# Substitutions in a nanobody against a Prochlorococcus pili assembly chaperone

Target sequence: MNKSLTISDSLIGSLCREIEYIRHRYKTVTISLQNSKDKILRERLLNEIISLKQRRLELIDISEQFRSKFQSSISKLFLYELCNRPL

Starting nanobody (VHH): QVQLQESGGGLVQAGGSLRLSCAASGSDEPIRRMGWYRQAPGKQRELVAHSRFSGRTNYADSVKGRFTISRDNAKNTVYLQMNSLKPEDTAVYYCNAEIYAPSGSSVNYWGQGTQVTVSS

Backbone model:
């Protein structure tokens, strides 16, 4: 019997939703930047883009750890693929 | 145009210590992975250590317990603390940074290298 840790599908689903939120928010913020001239708003939007990109890198690392530390599943492969798509 | 600037190399006696630094500039993207490779004369370039943006690290077996990699994400800078140095650690040490391109593929950038020489 394999004694490796088991990751629930609900956790993987939550991470998939988070990366999808990041992708949607990134698109929205990018459009807002194209349309904004206000200096303060632009600074906040640029900072949010940085945060979104950094959080994606964290999710990419989590997805790689899941593939390397646990038995493969379709859910883990899907998470990995979602995290690695271009923004 | 990402540029990597290494510093901290030099000559040291066996058992001594050195601390390498590498600062990345010119990146609009956060750097996924930063680390160090080394190449001794007549040998292939080999991984020494790398650190991911998350803080997760990886080390070559030959340096575990003696070298410590750390990373300052705000400064895009990686450090390699090298303790208990041995003559076999003598090499040119190269900084490496991996960034995801907009296309989704990774791009690797390399520094010019800094010489580390450990005398017996």
């Amino acid at each position: 019997m394999n004694k490796s840790l088991t990751i629930s599908d609900s956790l993987i689903g939550s991470l998939c939703r988070e990366i999808e939120y990041i992708r949607h928010r990134y698109k929205t913020v990018t459009i807002s930047l194209q349309n904004s001239k206000d200096k303060i708003l632009r600074e906040r939007l640029l900072n949010e883009i940085i945060s979104l990109k950094q959080r994606r890198l964290e999710l990419i690392d989590i997805s790689e750890q899941f593939r390397s530390k646990f038995q493969s599943s379709i859910s883990k492969l899907f998470l990995y693929e979602l995290c690695n798509r271009p923004l | 145009q990402v540029q990597l600037q290494e510093s901290g190399g030099g000559l040291v006696q066996a058992g001594g210590s050195l601390r390498l630094s590498c600062a990345a500039s010119g990146s609009d993207e956060p750097i996924r992975r930063m680390g160090w490779y080394r190449q001794a004369p007549g040998k292939q370039r080999e991984l020494v250590a790398h650190s991911r943006f998350s803080g997760r690290t990886n080390y070559a077996d030959s340096v575990k317990g003696r070298f410590t990699i750390s990373r300052d994400n705000a400064k895009n800078t990686v450090y390699l603390q090298m303790n208990s140095l041995k003559p076999e650690d003598t090499a040119v040490y190269y900084c490496n940074a991996e960034i995801y391109a907009p296309s989704g593929s990774s791009v690797n950038y390399w520094g010019q290298g800094t010489q580390v020489t450990v005398s017996s």

The target was a Gram-negative pili assembly chaperone from Prochlorococcus, or possibly one domain of it. All structures and changes in binding described here were computed, not measured. Numbering is sequential along each chain and follows no antibody scheme.

The site was a helical surface where the target's hydrophobic Leu57 and Ile60 lay between basic Lys53 and an acidic pair, Asp61 and Glu64. In the binder's CDR1, Glu29 formed a salt bridge with target Lys53, Pro30 rested on Lys53 and Leu57, and Arg32 touched Leu57 while pairing with Glu64. In CDR2, Phe53 covered target Gln54, Leu57 and Glu58, Ser54 hydrogen-bonded to Asp61, and Arg52 and Arg56 each engaged the acidic pair. In CDR3, Tyr100 lay against target Ile60 and hydrogen-bonded to Asn84. This nanobody was the first working design, the reference against which a variant was judged.

## R52P/F53N

The paired substitutions R52P/F53N were strongly disfavored by the calculation. No reliable pose emerged. Proline cannot make the salt bridges of binder Arg52 and may have distorted CDR2, while asparagine lacks the ring that covered target Leu57. This variant could not separate the two effects.

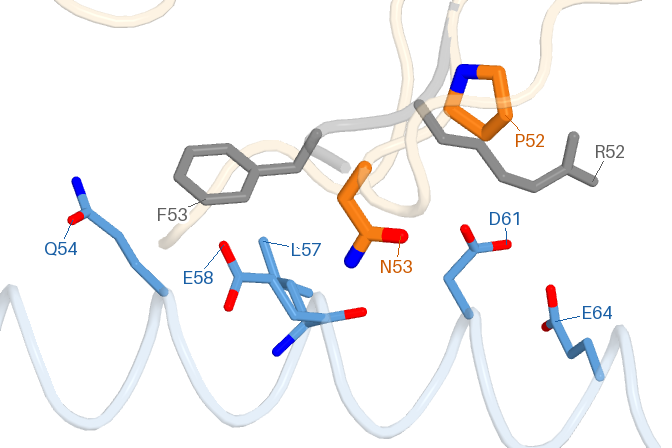
R52P/F53N laid onto the earlier design's pose, with old side chains gray, new ones orange, and target Gln54, Leu57, Glu58, Asp61 and Glu64 blue. Only one of the repeated predictions is pictured each time, with dashes for its possible hydrogen bonds; the text counts only contacts that most of the models share.

## R52T

R52T was predicted to be tolerated, without gain, and was not kept. Threonine replaced two salt bridges with a hydrogen bond to target Asp61, while binder Ser54 lost its own bond to that residue. The charge at position 52 therefore seemed dispensable.

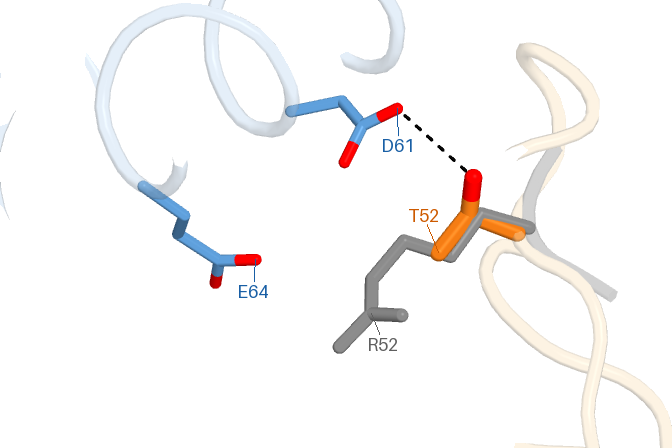
R52T beside target Asp61 and Glu64.

## R56K

Predicted affinity was lower with R56K. Binder Arg56 had bridged target Asp61 and Glu64 and leaned on Gln65, but the lysine variant could not be placed with confidence. Since the charge was preserved, arginine's flat guanidinium group, with its several hydrogen-bond donors, probably mattered.

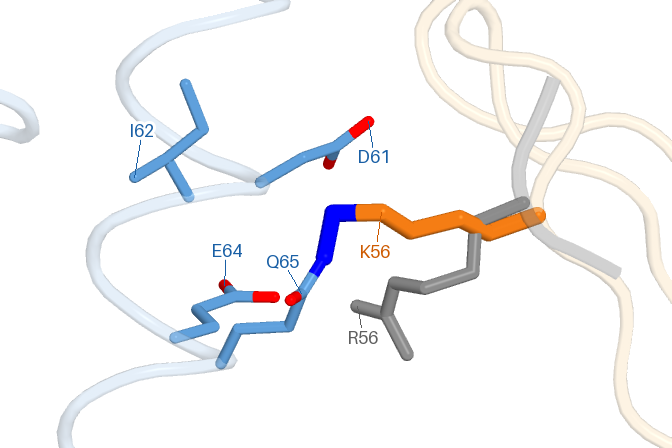
R56K near target Asp61, Glu64 and Gln65.

## Y100R

Y100R was favored by the calculation and became the working design. Like tyrosine, arginine touched target Ile60 and hydrogen-bonded to Asn84, but it also reached Leu57. Nearby, the backbone of binder Ala101 gained a hydrogen bond to the target's own Arg56, and binder Pro102 settled against target Leu87. Better seating of CDR3 may have outweighed the cost of a positive charge close to target Arg56.

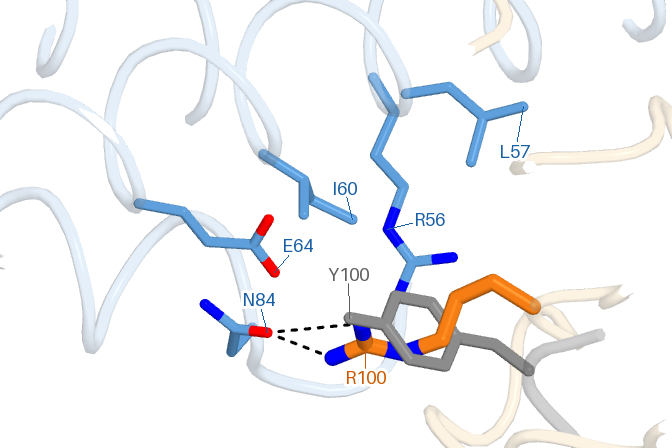
Y100R among target Arg56, Leu57, Ile60, Glu64 and Asn84.

## E29D

The predicted effect of E29D was neutral, so the working design retained glutamate. The shorter aspartate gave up packing against target Lys53 but preserved the salt bridge, suggesting that the extra reach added little.

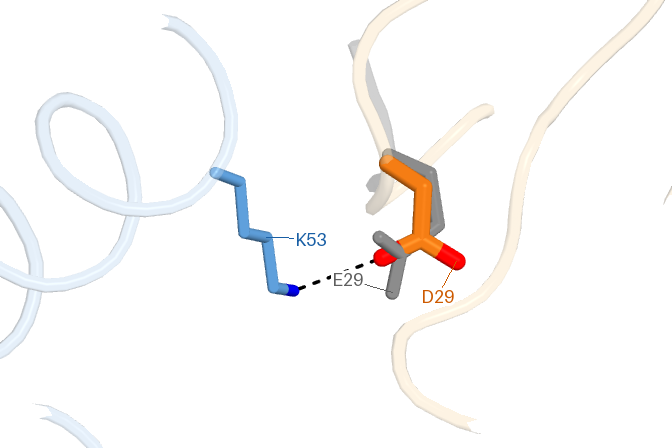
E29D next to target Lys53.

## F53I

F53I was predicted to be highly damaging. Isoleucine still touched target Gln54, Leu57 and Glu58, but contacts suffered elsewhere: binder Arg32 left target Leu57, and CDR3 lost its backbone hydrogen bonds to target Arg56 and Leu87. A branched side chain in place of a flat ring may have shifted the whole binder.

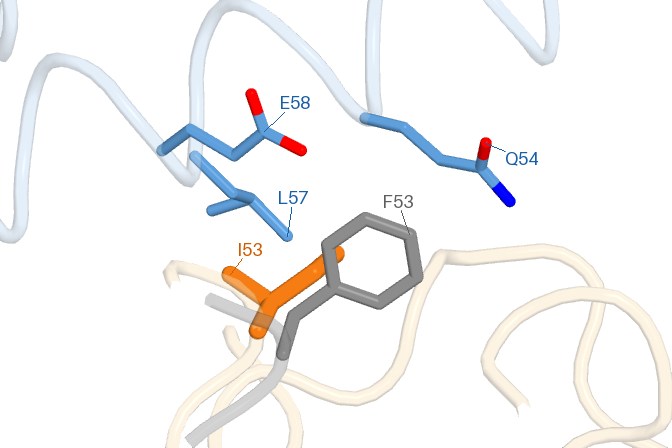
F53I with target Gln54, Leu57 and Glu58.

## F53T

With F53T, predicted affinity was far lower. The model gave no dependable complex to inspect. Threonine is small, polar and branched near the backbone, and probably could not replace the broad surface that phenylalanine laid over target Leu57.

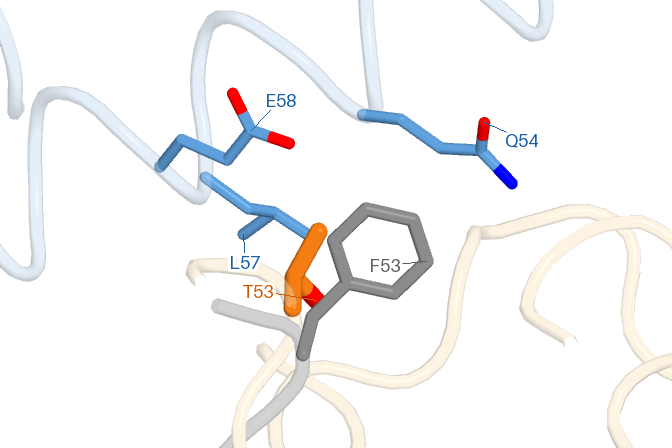
F53T near target Gln54, Leu57 and Glu58.

## R56N

R56N had a negative predicted effect. In the working design, binder Arg56 paired with target Asp61 and lay against Gln65, whereas asparagine only grazed Gln65. Binder Arg32 picked up a salt bridge to Asp61, apparently too little compensation, and binder Pro102 lost its packing against target Leu87.

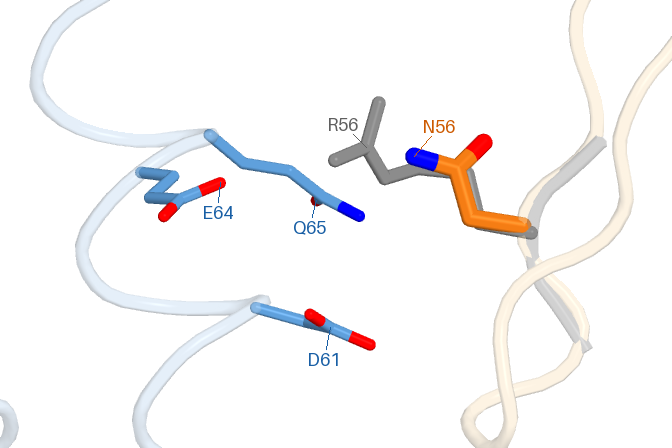
R56N beside target Asp61, Glu64 and Gln65.

## G104Y

G104Y left predicted affinity about the same and was not adopted. Glycine had only brushed target Arg56, and tyrosine only brushed target Pro86, although binder Pro102 gained contact with target Lys53. Position 104 seemed too peripheral for a large ring to matter.

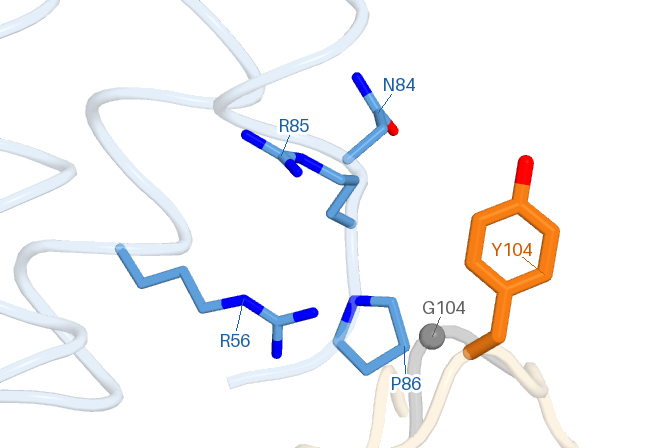
G104Y with target Arg56, Asn84, Arg85 and Pro86.

## F53L

The calculation disfavored F53L. Leucine maintained contact with target Gln54 and Leu57 but did not reach Glu58. The penalty was milder than for isoleucine or threonine, perhaps because leucine, like phenylalanine, branches farther from the backbone.

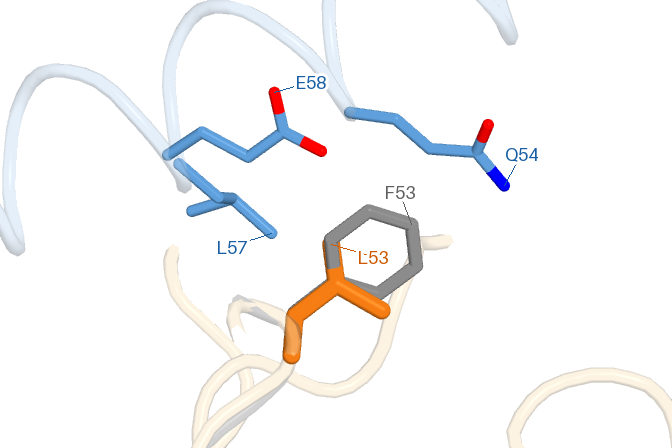
F53L alongside target Gln54, Leu57 and Glu58.

## F53H/R56N

Together, F53H/R56N had a strongly negative predicted effect. Histidine touched target Gln54 and Leu57 but not Glu58, and asparagine again gave up the Asp61 salt bridge. Binder Ser54 also lost hold of Asp61, while binder Arg32 and Arg100 gained bridges to target Asp61 and Glu64, respectively. R56N alone had cost less, so the smaller, more polar ring probably added to the damage.

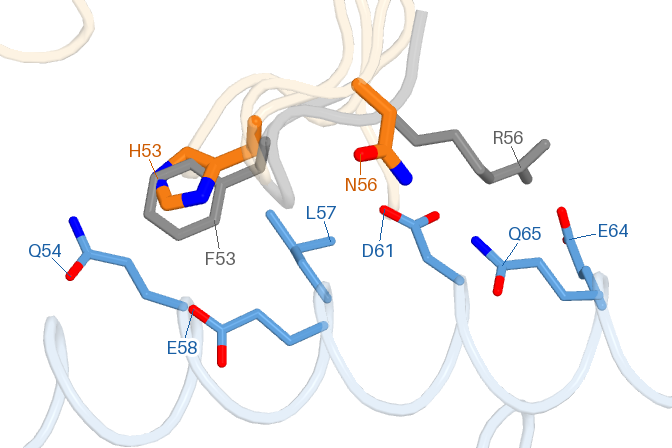
F53H/R56N with target Gln54, Leu57, Glu58, Asp61, Glu64 and Gln65.

## P30F

P30F was heavily disfavored by the calculation. Proline had nestled against target Lys53, Gln54 and Leu57, and no convincing pose was found with phenylalanine. The ring may have been too bulky, or CDR1 may have needed proline's rigidity.

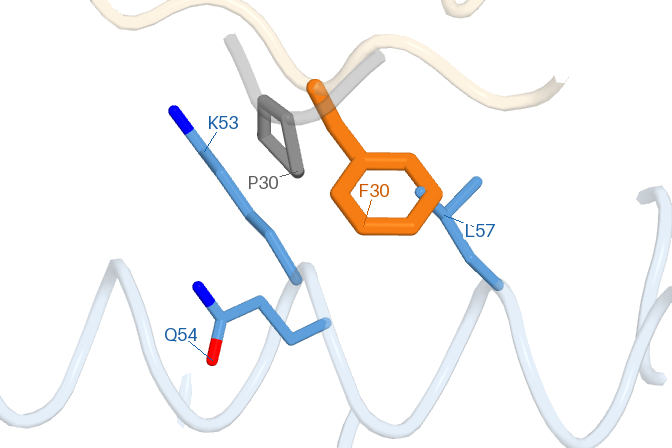
P30F laid onto the earlier design's pose, beside target Lys53, Gln54 and Leu57.

## S54I

Predicted affinity fell sharply with S54I. Serine had touched and hydrogen-bonded to target Asp61, while the variant's placement was uncertain. R52T had lost that bond without penalty, though with threonine supplying another, so crowding by a hydrophobic group beside the carboxylate may have mattered as much as the missing hydroxyl.

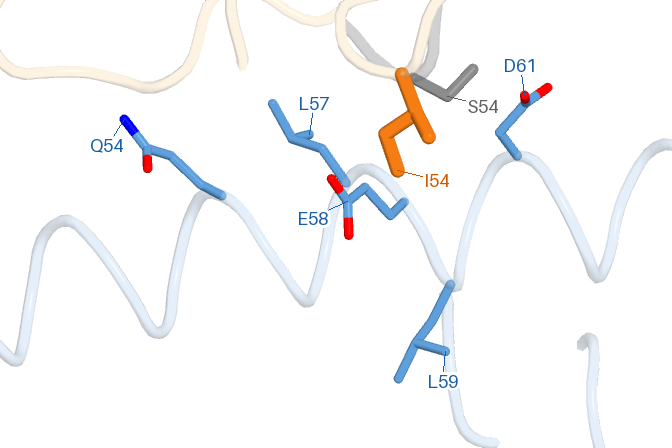
S54I laid onto the earlier design's pose, near target Leu57, Glu58 and Asp61.

## E29D/A101P

E29D/A101P was predicted to be advantageous, and both substitutions joined Y100R in the working design. Aspartate kept the salt bridge to target Lys53, and proline kept the backbone hydrogen bond to target Arg56. Binder Arg100 and Pro102 gained packing against target Asn84 and Lys53, respectively, while binder Phe53 lost touch with Glu58. Because E29D alone had been neutral, the gain probably depended on proline, which may have stiffened CDR3 in a suitable shape.

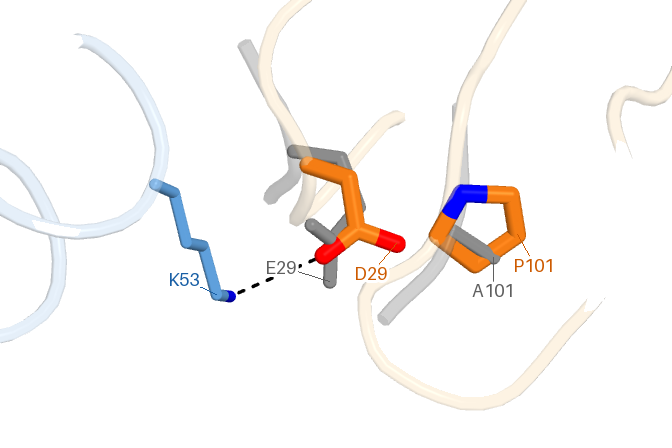
E29D/A101P, shown with target Lys53.

## F53Y

F53Y was predicted to be tolerated, but phenylalanine stayed in the working design. Tyrosine preserved the ring's contacts, reached target Glu58 and hydrogen-bonded to Gln54. Binder Arg100 gained a backbone bond to target Arg56 but lost contact with Leu57 and part of its hold on Asn84, possibly cancelling any benefit.

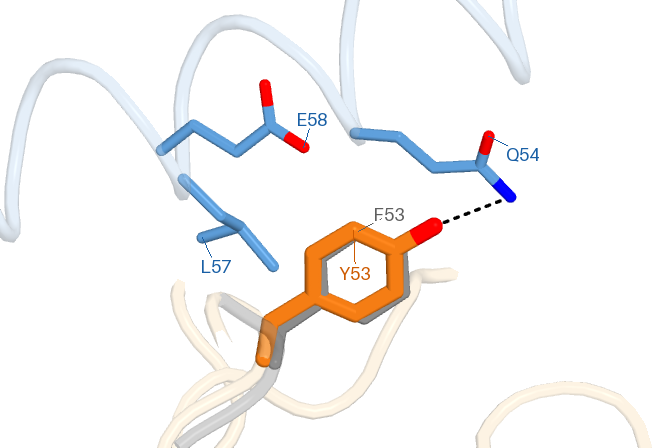
F53Y beside target Gln54, Leu57 and Glu58.

## P102Q

P102Q lowered predicted affinity. Glutamine retained the backbone hydrogen bond with target Leu87 and the contact with Lys53, but lost proline's packing against Tyr26 and Leu87. A compact nonpolar ring seemed to suit those side chains better than a flexible amide.

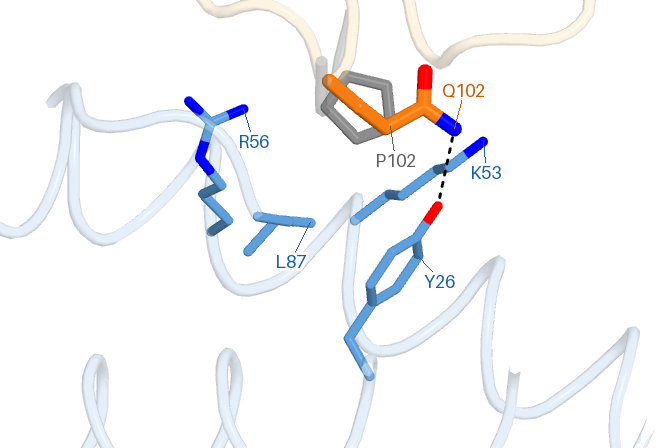
P102Q among target Tyr26, Lys53, Arg56 and Leu87.

## P30Y

The predicted effect of P30Y was strongly negative. Tyrosine reached target Ile50 and hydrogen-bonded to Gln54, and binder Arg32 gained contact with target Ile60, but proline's contacts with Lys53 and Leu57 disappeared. As with P30F, a large aromatic group apparently could not reproduce proline's close fit.

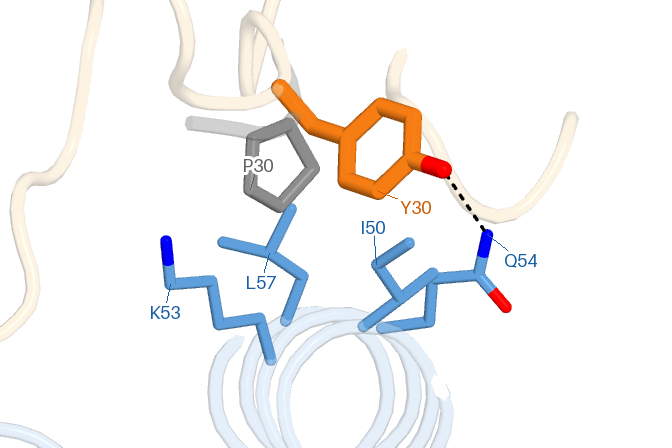
P30Y near target Ile50, Lys53, Gln54 and Leu57.

## R100L

The calculation was indifferent to R100L, and arginine was retained. Leucine lay against target Arg56 and Leu57, giving up Ile60 and the hydrogen bonds to Asn84 but removing the nearby like charge. Binder Phe53 and Arg56 gained packing against target Glu58 and Asp61, respectively. These changes seemed to balance, so a charge at position 100 did not appear essential.

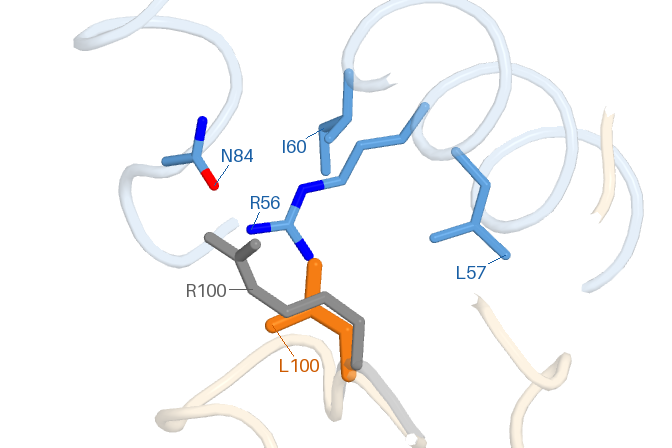
R100L with target Arg56, Leu57, Ile60 and Asn84.

## R32Y

Predicted affinity was higher with R32Y, which was carried forward. Arginine had touched target Leu57 and paired with Glu64. Tyrosine spread across Leu57, Ile60, Asp61 and Glu64 and hydrogen-bonded to the last, so its ring and hydroxyl plausibly suited this boundary between hydrophobic and acidic surface.

Binder Arg100 took up a salt bridge to target Glu64 and exchanged its like-charge approach to target Arg56 for a backbone hydrogen bond, which may also have helped. It lost its bond to the backbone of target Asn84, and binder Ser54 lost packing against Asp61.

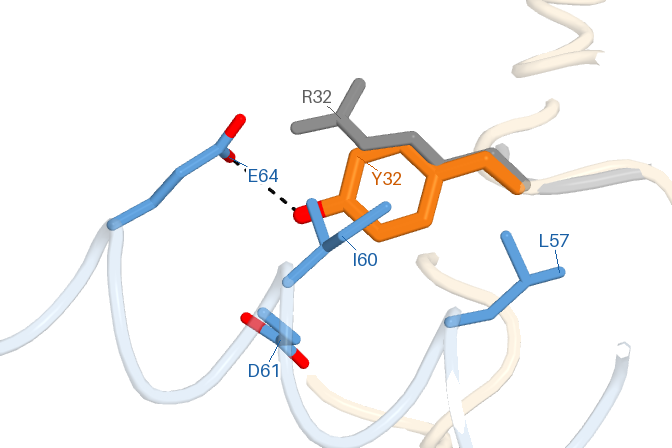
R32Y beside target Leu57, Ile60, Asp61 and Glu64.

## The final design

The best design carried E29D/R32Y/Y100R/A101P. Its predicted affinity was far higher than that of the starting nanobody, and its interface was modelled with confidence.

Final sequence: QVQLQESGGGLVQAGGSLRLSCAASGSDDPIYRMGWYRQAPGKQRELVAHSRFSGRTNYADSVKGRFTISRDNAKNTVYLQMNSLKPEDTAVYYCNAEIRPPSGSSVNYWGQGTQVTVSS

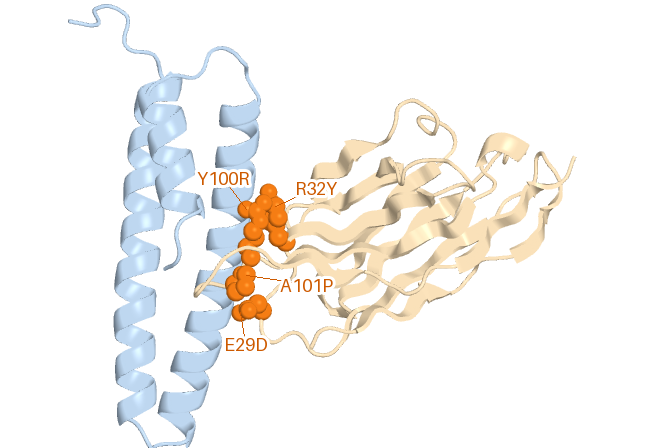
The whole final complex, with the target pale blue, the binder pale orange, and side chains that differ from the start as orange spheres.

## What this target wants from a binder

The predictions favored covering the surface around target Leu57 with three binder rings: proline at 30, tyrosine at 32, and phenylalanine or tyrosine at 53. Beside target Asp61, they favored a small, polar serine at binder position 54 and arginine at 56, while 52 accepted threonine as well as arginine. Either acidic residue at 29 could pair with target Lys53.

In CDR3, the calculation preferred arginine to tyrosine at 100, with leucine about as good as arginine. It also favored proline at 101, tested only alongside E29D, and proline at 102 against target Tyr26 and Leu87.

The substitutions to avoid, by these predictions, were large aromatics at binder position 30, aliphatic or small polar residues at 53, isoleucine at 54, lysine or asparagine at 56, and glutamine at 102. Preserving charge or hydrophobicity alone was often not enough, as side-chain shape also appeared to matter.